The surface this nanobody covers is a patch of beta strands and neighbouring loops, where greasy side chains mix with lysines and exposed backbone. It belongs to a cupin type-2 domain-containing protein from Campylobacterales. All structures and binding effects here are predicted, not measured.

Target sequence: MEKIVWQNDVFNGVTIAKLFDGPHSKEIRINLEKGAQMKEHKAPGAIMVQVLSGKVDFSVGNENVILGALDMITLEPNVMHALTALENSIVRLSLSKNDDVSRVFRVLKS

Starting nanobody: QVQLVESGGGSVQAGGSLRLSCAASGYVYLIETIAWFRQAPGKGDERVAVININDGSTNYADSVKGRFTISQDNAKNTVYLQMNSLKPEDTALYYCASKLFLSLSDDFDNWGQGTQVTVSS

Here is the predicted structure of the unmutated complex.
Amino acid sequence: MEKIVWQNDVFNGVTIAKLFDGPHSKEIRINLEKGAQMKEHKAPGAIMVQVLSGKVDFSVGNENVILGALDMITLEPNVMHALTALENSIVRLSLSKNDDVSRVFRVLKS
Amino acid sequence: QVQLVESGGGSVQAGGSLRLSCAASGYVYLIETIAWFRQAPGKGDERVAVININDGSTNYADSVKGRFTISQDNAKNTVYLQMNSLKPEDTALYYCASKLFLSLSDDFDNWGQGTQVTVSS
């Protein structure tokens, strides 16, 4: 059992910390100063992006979604996305380590 | 997403010094770790120095400990390798590599082209 503390009230552009690197996911805290942008990028695994506090404009291609506190979006591997902070924001990014449920289930059955 | 360009290589006599630069561009906020590697002719790659960009911690290969210093200038997005008391066996292609927060492996994700260091006796 490991407690992860997500709170960090320091906002200076875009700052990233790896808070947990487990067998199934990397858990990453992103602090975004109001107006800061993580320009278009992608991750090699599926991600879940949750706004823990603040407000973020999340974009994929020509689509934009506003995420407020507690809102979450999911993306498949290698989908290009960008984030712009509308307020000082703390964001959780969970990066999957190739552990889709069907793949893990097949390994356990063999 | 991140590009690395090395500079500062050249020729120097044994006992001399050189400072290498690794300039990062692109989405530099994604960088977790920068390392310097070297490859001498006929040999495999050797990781000579590592710096964690966020906490400043460093690690060195035994072959260079006490002679080489890795450092960073975050305002310039540049990592330096100060090489003192150079020996002929330090002759190699020196290159930097970065490890990104969004990587799924322990391997380095981005590599520079390298800068040649030649140490004559």
């Amino acid at each position: 059992m490991e407690k992860i503390v997500w709170q960090n009230d320091v906002f200076n552009g875009v700052t990233i910390a790896k808070l947990f690197d487990g067998p199934h996911s990397k858990e990453i805290r992103i602090n975004l100063e109001k107006g800061a942008q993580m320009k278009e990028h992608k991750a090699p695994g599926a991600i879940m992006v949750q706004v823990l506090s603040g407000k973020v404009d999340f974009s994929v291609g020509n689509e934009n979604v506003i995420l407020g506190a507690l809102d979450m979006i999911t993306l498949e591997p290698n989908v290009m996305h960008a984030l712009t902070a509308l307020e000082n924001s703390i964001v959780r990014l969970s990066l999957s380590k190739n552990d889709d449920v069907s793949r893990v289930f097949r390994v356990l059955k063999s | 997403q991140v590009q690395l360009v090395e500079s500062g290589g050249g020729s120097v006599q044994a006992g001399g010094s050189l400072r290498l630069s690794c300039a990062a561009s692109g989405y530099v906020y994604l960088i977790e770790t920068i390392a310097w590697f070297r490859q001498a002719p006929g040999k495999g790659d050797e990781r000579v120095a590592v710096i964690n960009i966020n906490d400043g911690s460093t690690n060195y290969a035994d072959s260079v400990k006490g002679r080489f210093t890795i450092s960073q200038d975050n305002a310039k997005n540049t990592v330096y390798l100060q090489m003192n008391s150079l020996k002929p066996e330090d002759t190699a292609l020196y290159y930097c590599a970065s490890k990104l927060f969004l990587s799924l492996s322990d391997d380095f994700d981005n590599w520079g082209q390298g800068t040649q260091v030649t140490v004559s006796s």

Numbering is sequential along each chain, with no antibody scheme. Swaps are always in the nanobody, and the contact partners named are always the target's. Each trial is compared with the baseline, the best design so far.

Q: What happens with Tyr29Arg + Asn54Asp + Leu102Asn + Leu104Met?

A: Predicted binding is sharply reduced, and no reliable docking emerges. In CDR1, Tyr29 lay against the target's Val14 and Met38 and hydrogen-bonded to the Lys39 backbone. In CDR2, Asn54 bonded to the Ile16 backbone. In CDR3, Leu102 met Leu93, while Leu104 met Pro44, Leu95 and Lys97. Putting charged or polar groups against greasy partners is a likely cost.

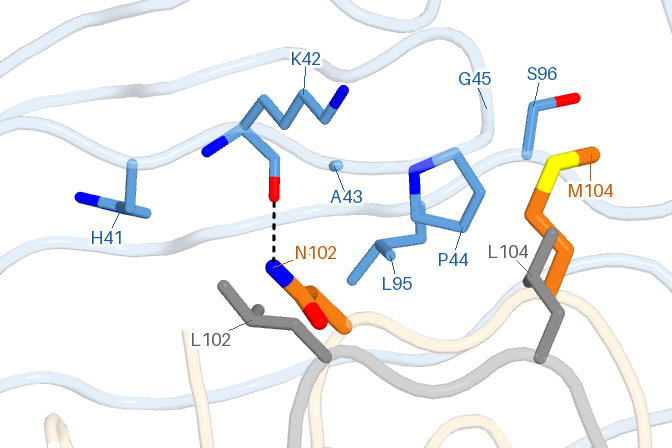
Leu104Met and Leu102Asn near the target's His41, Pro44 and Leu95, with old side chains gray, new ones orange and target residues blue. Dashes in these pictures mark polar contacts in a single prediction; a bond that most other predictions lack is treated as absent in the text.

Q: What does Ile34Met + Leu102Ala do?

A: The modelled interface deteriorates. CDR1 position 34 has no stable contact either way. Ala102 gives up Leu93 and only grazes residues such as Ile28 and Leu95, so it is probably too short. Asn54's backbone bond also disappears.

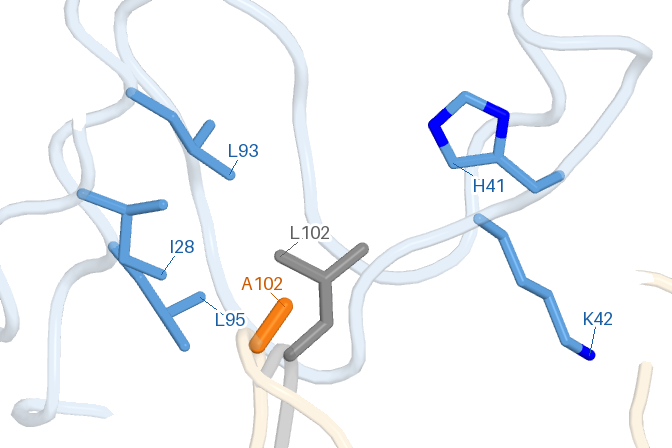
Leu102Ala beside the target's Ile28, Leu93 and Leu95.

Q: How does Tyr27Leu + Leu30Ser + Phe101Lys + Leu102Thr fare?

A: Predicted binding falls steeply, leaving the placement uncertain. In CDR1, Tyr27 rested against Lys39, and Leu30 brushed Ile16 and Met38. CDR3's Phe101 covered Ile16, Ala17 and Lys18, with its backbone bonded to Lys26. A lysine there may be repelled by those target lysines, and Ser30 and Thr102 remove more nonpolar surface.

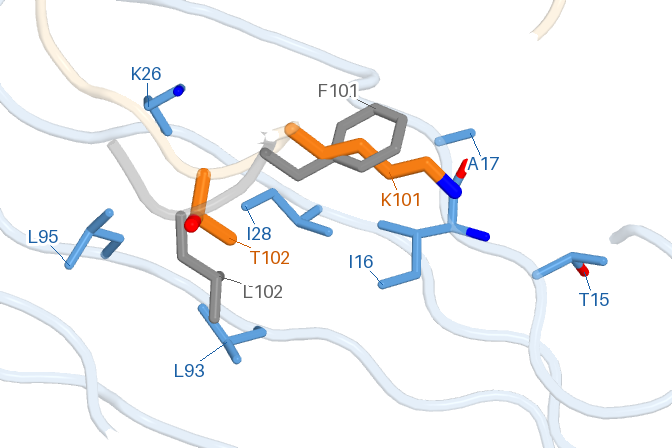
Phe101Lys and Leu102Thr laid onto the earlier design's pose, near the target's Ile16, Lys26 and Leu93.

Q: What about Glu32Thr + Ser103Ala?

A: The modelled interface deteriorates badly, with no dependable binding position. CDR1's Glu32 formed a salt bridge with Lys18, which neutral threonine cannot make. CDR3's Ser103 bonded to Lys26 through its backbone, which alanine retains. The lost charge is therefore the likelier cause, though serine might help shape the loop.

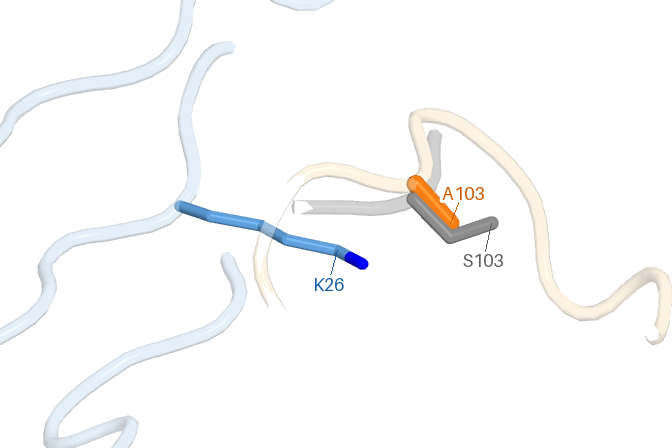
Ser103Ala next to the target's Lys26.

Q: What comes of Phe101Thr + Leu104Ser?

A: Predicted binding is greatly reduced, and the docking is again unresolved. Small polar side chains replace the ring over Ile16 and the leucine against Pro44 and Leu95, probably leaving both patches poorly covered.

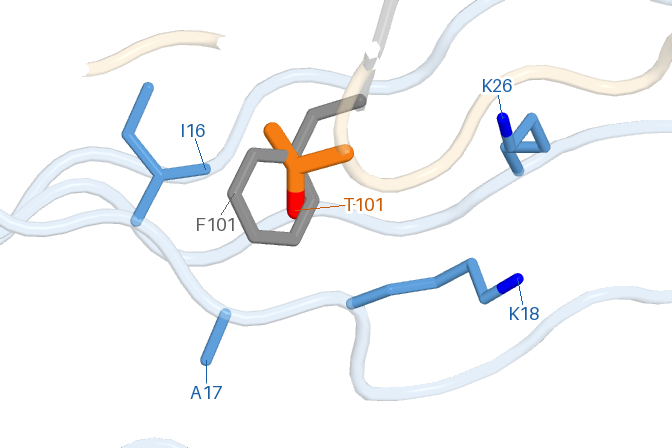
Phe101Thr laid onto the earlier design's pose, beside the target's Ile16, Ala17, Lys18 and Lys26.

Q: Where does Tyr29Trp + Leu104Tyr lead?

A: Predicted binding is reduced. Tyr104 keeps leucine's partners, adds Gly45 and Ser96, and hydrogen-bonds to the Ser96 backbone. Trp29 keeps Val14 and gains Ile16, but loses Met38 and the Lys39 backbone bond. Asn54's bond goes too. The bulkier ring at 29 may be the poorer fit.

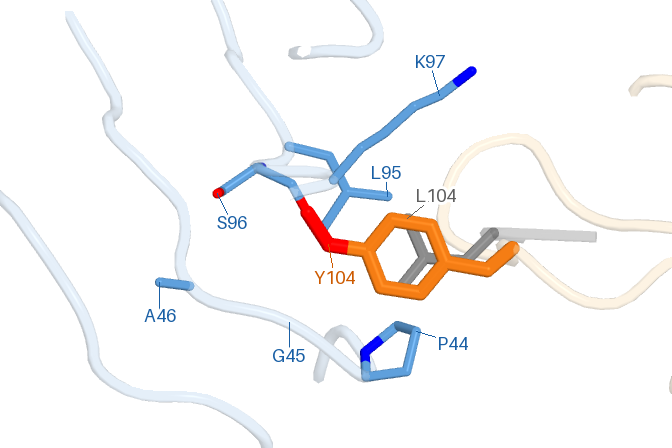
Leu104Tyr among the target's Pro44, Gly45, Leu95, Ser96 and Lys97.

Q: And Tyr27His + Leu104Tyr?

A: The modelled interface improves, making this the baseline. His27 rests against Lys39 as tyrosine did, and Tyr104 again adds a Ser96 backbone bond to leucine's contacts. Leu102 gains His41 and the nanobody's Ser105 bonds to Asp21, although Asn54's bond is lost. Since Tyr104 appears in both trials, Trp29 looks more suspect for the previous decline.

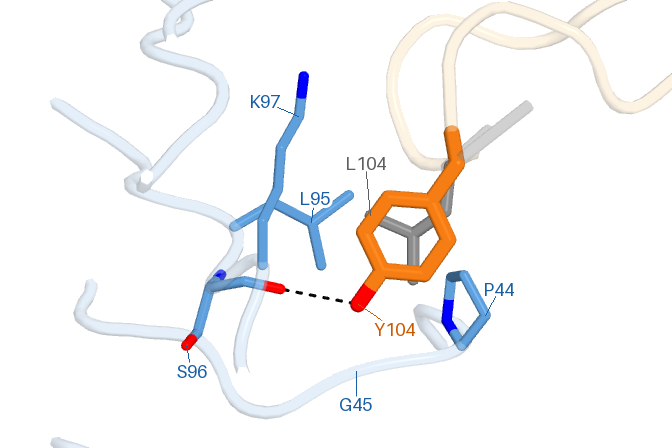
Leu104Tyr with the target's Pro44, Leu95, Ser96 and Lys97.

Q: What follows from Leu30Ile + Tyr104Phe?

A: Predicted binding drops a long way. Ile30, like leucine, only skims Ile16 and Met38, and it no longer brushes His41. Phe104 keeps Pro44 and Lys97 but loses Leu95 and, lacking a hydroxyl, the Ser96 bond. A ring here may need that hydroxyl to seat it.

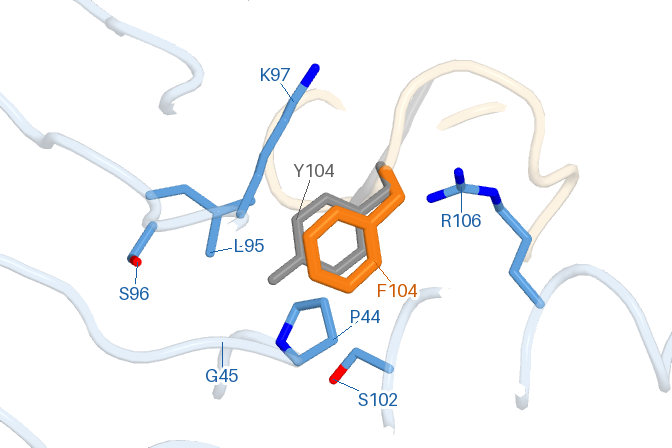
Tyr104Phe near the target's Pro44, Leu95, Ser96 and Lys97.

Q: What is the effect of His27Gln + Val28Thr + Leu30Phe + Tyr104Leu?

A: Predicted binding is improved, and all these swaps enter the baseline. Phe30 sits firmly against Ile16, Met38 and His41, which leucine only brushed. Gln27 trades contact with Lys39 for a hydrogen bond to its backbone, while CDR1 position 28 still has no lasting contact.

Leu104 keeps Pro44, Leu95 and Lys97 without the Ser96 bond. Leu102 loses His41, and Glu32 loses a salt bridge to Lys26 and its close packing with Lys18. Better filling at 30 plausibly outweighs these losses, but no swap is isolated.

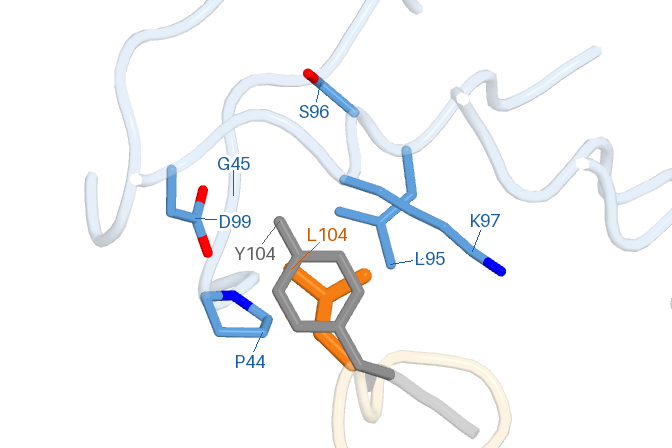
Tyr104Leu against the target's Pro44, Leu95 and Lys97.

Q: How does the design respond to Phe30Val + Leu104Ser?

A: The modelled interface deteriorates severely, and the nanobody cannot be placed with confidence. Valine probably falls short of the Ile16, Met38 and His41 patch, and serine offers little to Pro44 and Leu95.

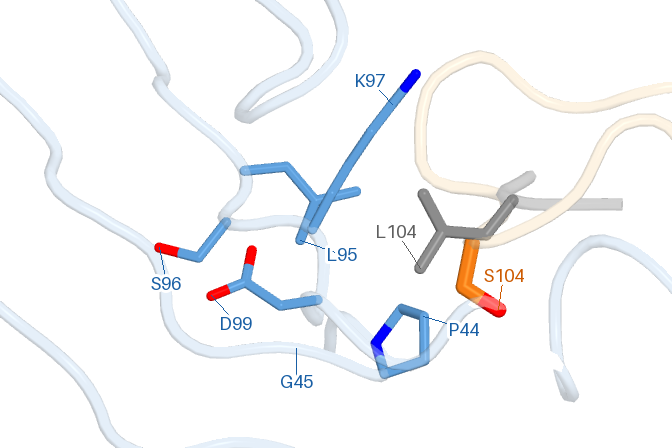
Leu104Ser beside the target's Pro44, Leu95 and Lys97.

Q: What happens with Gln27Trp + Phe30Pro + Glu32Asp + Phe101Tyr?

A: Predicted binding is much reduced. Trp27 and Pro30 hold no stable contacts, though Asp32 preserves the Lys18 salt bridge. Tyr101 leaves Ala17, Lys18 and Lys26 to lie against Ile16, Ile28, Met38 and His41, hydrogen-bonding to the last. Tyr29 shifts from Val14 toward Lys39 and His41, and Leu102 gains Ala43. Tyr101 seems to move into the space Phe30 vacates without making up for the losses.

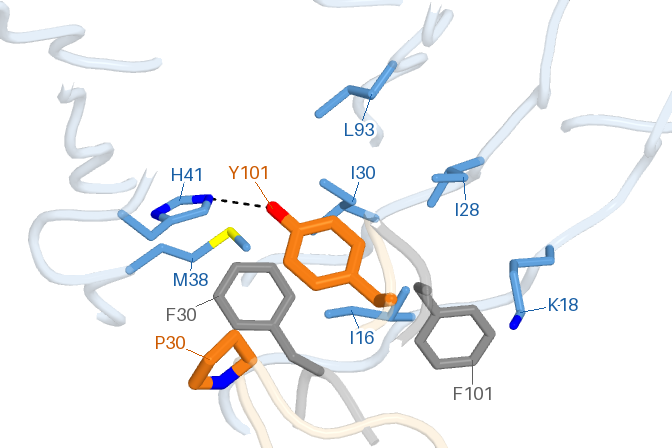
Phe101Tyr and Phe30Pro near the target's Ile16, Ile28, Met38 and His41.

Q: What does Asn52Thr + Asn54Thr do?

A: Predicted binding is essentially unchanged, so the baseline stays. CDR2 position 52 makes no stable contact with either side chain. Asn54 bonds to the Ile16 backbone again in this baseline, whereas Thr54 merely grazes that residue. The bond looks dispensable, unless Thr52 offsets its loss.

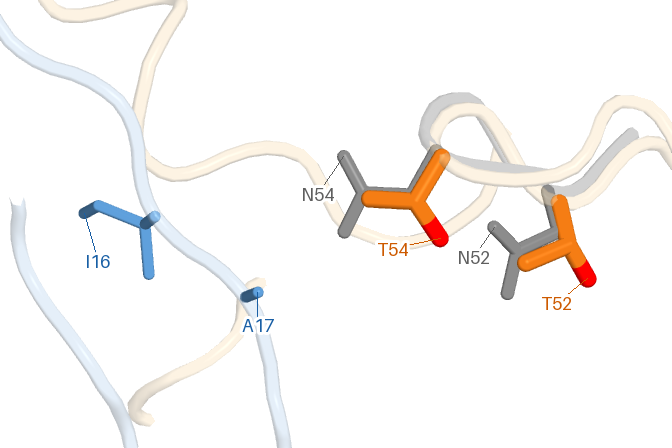
Asn54Thr and Asn52Thr, with the target's Ile16 and Ala17.

Q: How does Glu32Gly + Phe101Tyr turn out?

A: The modelled interface deteriorates. Gly32 forfeits the Lys18 salt bridge. Tyr101 loses Ala17 but keeps Ile16, Lys18 and the Lys26 bond, and adds a hydrogen bond to the Ile16 backbone. As with Thr32, the missing negative charge is a plausible cause.

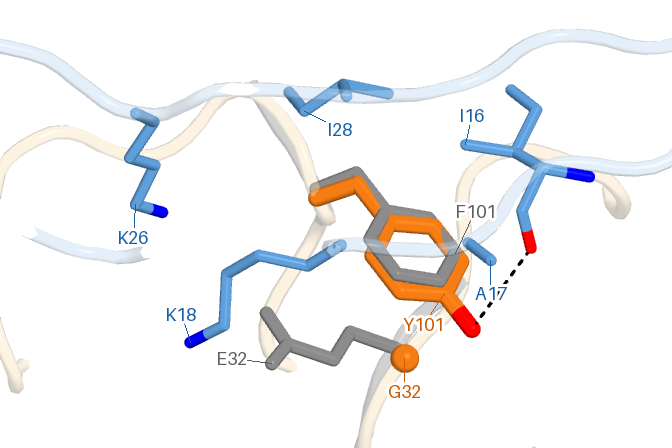
Phe101Tyr and Glu32Gly beside the target's Ile16, Lys18 and Lys26.

Q: What about Ile34Val + Asn52Thr?

A: Predicted binding is improved, and both swaps join the baseline. Neither position has a stable target contact before or after, so contacts do not explain the gain. An indirect effect on loop shape is possible.

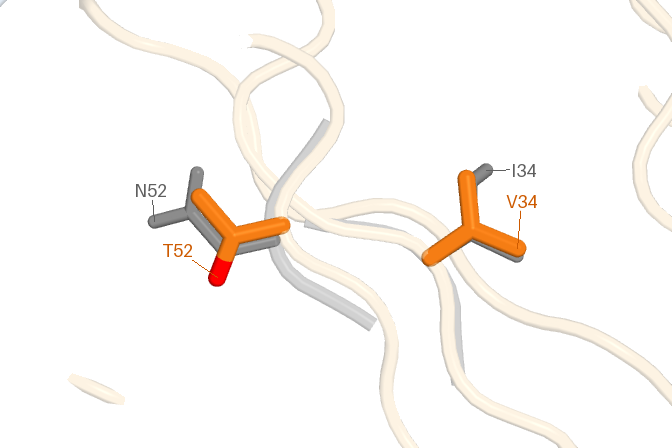
Ile34Val and Asn52Thr, with no target residue close enough to be drawn.

Q: Where does Tyr29Arg + Phe30Leu lead?

A: Predicted binding is strongly reduced. Arg29 keeps Val14 but loses Met38, and Leu30 only skims the patch phenylalanine covered. The nanobody's Gln1 gains a bond to the Lys42 backbone and Glu32 a salt bridge to Lys26, but these apparently cannot replace the aromatic packing.

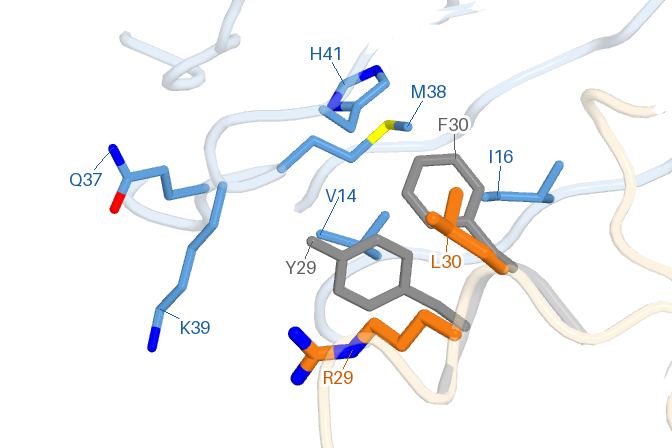
Tyr29Arg and Phe30Leu near the target's Val14, Ile16, Met38 and His41.

Q: What comes of Gln27Tyr + Asn54Thr?

A: The modelled interface deteriorates markedly. Gln27 bonds to the backbone of Lys39 and Glu40 in this baseline, while Tyr27 just leans against Lys39. Thr54 again gives up the Ile16 bond. Because Thr54 was tolerated alongside Thr52 earlier, losing glutamine's amide is the likelier cost.

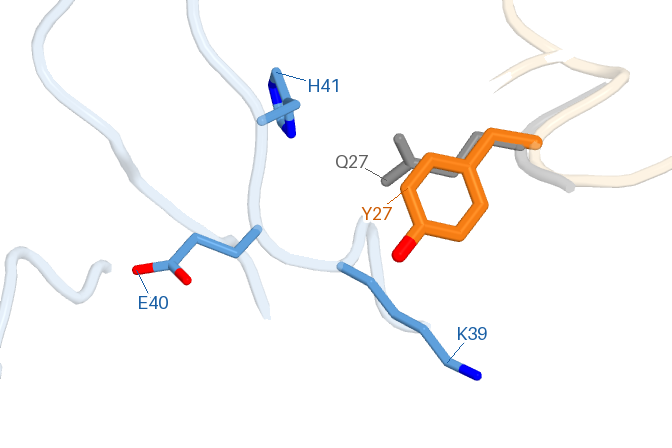
Gln27Tyr beside the target's Lys39, Glu40 and His41.

Q: How does Phe101Leu + Leu102Ile fare?

A: Predicted binding is reduced. Leu101 retains Ile16, Lys18 and the Lys26 bond but loses Ala17. Ile102 only brushes Leu93 and nearby residues. Tyr29 gains Ile16, while Asn54's bond disappears. Both swaps stay greasy, suggesting that shape matters as well.

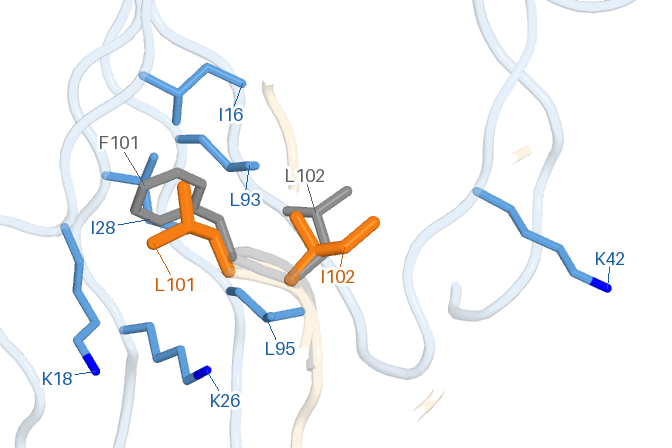
Phe101Leu and Leu102Ile among the target's Ile16, Lys18, Lys26 and Leu93.

The best design overall carries Tyr27Gln + Val28Thr + Leu30Phe + Ile34Val + Asn52Thr. Its predicted binding is greatly improved over the start, and its interface is modelled with confidence.

Final nanobody: QVQLVESGGGSVQAGGSLRLSCAASGQTYFIETVAWFRQAPGKGDERVAVITINDGSTNYADSVKGRFTISQDNAKNTVYLQMNSLKPEDTALYYCASKLFLSLSDDFDNWGQGTQVTVSS

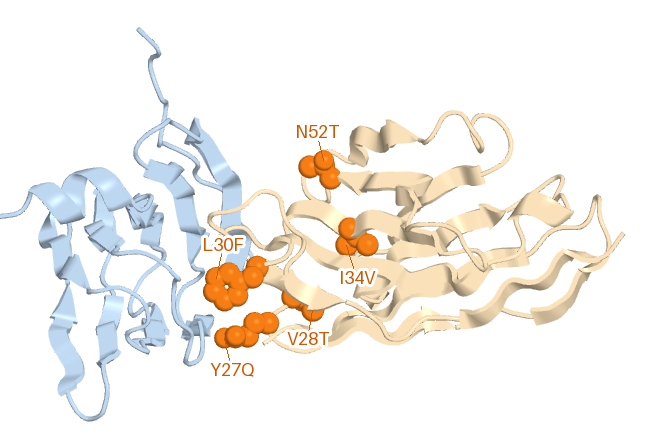
The whole final complex, with the target pale blue, the binder pale orange and side chains that differ from the start as orange spheres.

What does this target want from a binder? Swaps always came in groups, so individual preferences are inferred. In CDR1, the predictions favor glutamine at 27 for the Lys39 and Glu40 backbone, tyrosine at 29 over Val14 and Met38, phenylalanine at 30 against Ile16, Met38 and His41, and an acid at 32 for Lys18.

In CDR3, they favor phenylalanine at 101 across Ile16 to Lys18, leucine at 102 against Leu93, and the backbone bonds from 101 and 103 to Lys26. Position 104 suits leucine against Pro44, Leu95 and Lys97, or a tyrosine that also bonds to Ser96. Val34 and Thr52 are favored together for unclear reasons, while Asn54's bond seems less important.

The predictions argue against shrinking the greasy anchors at 30, 101, 102 and 104, placing positive charge at 29 or 101, and removing the acid at 32.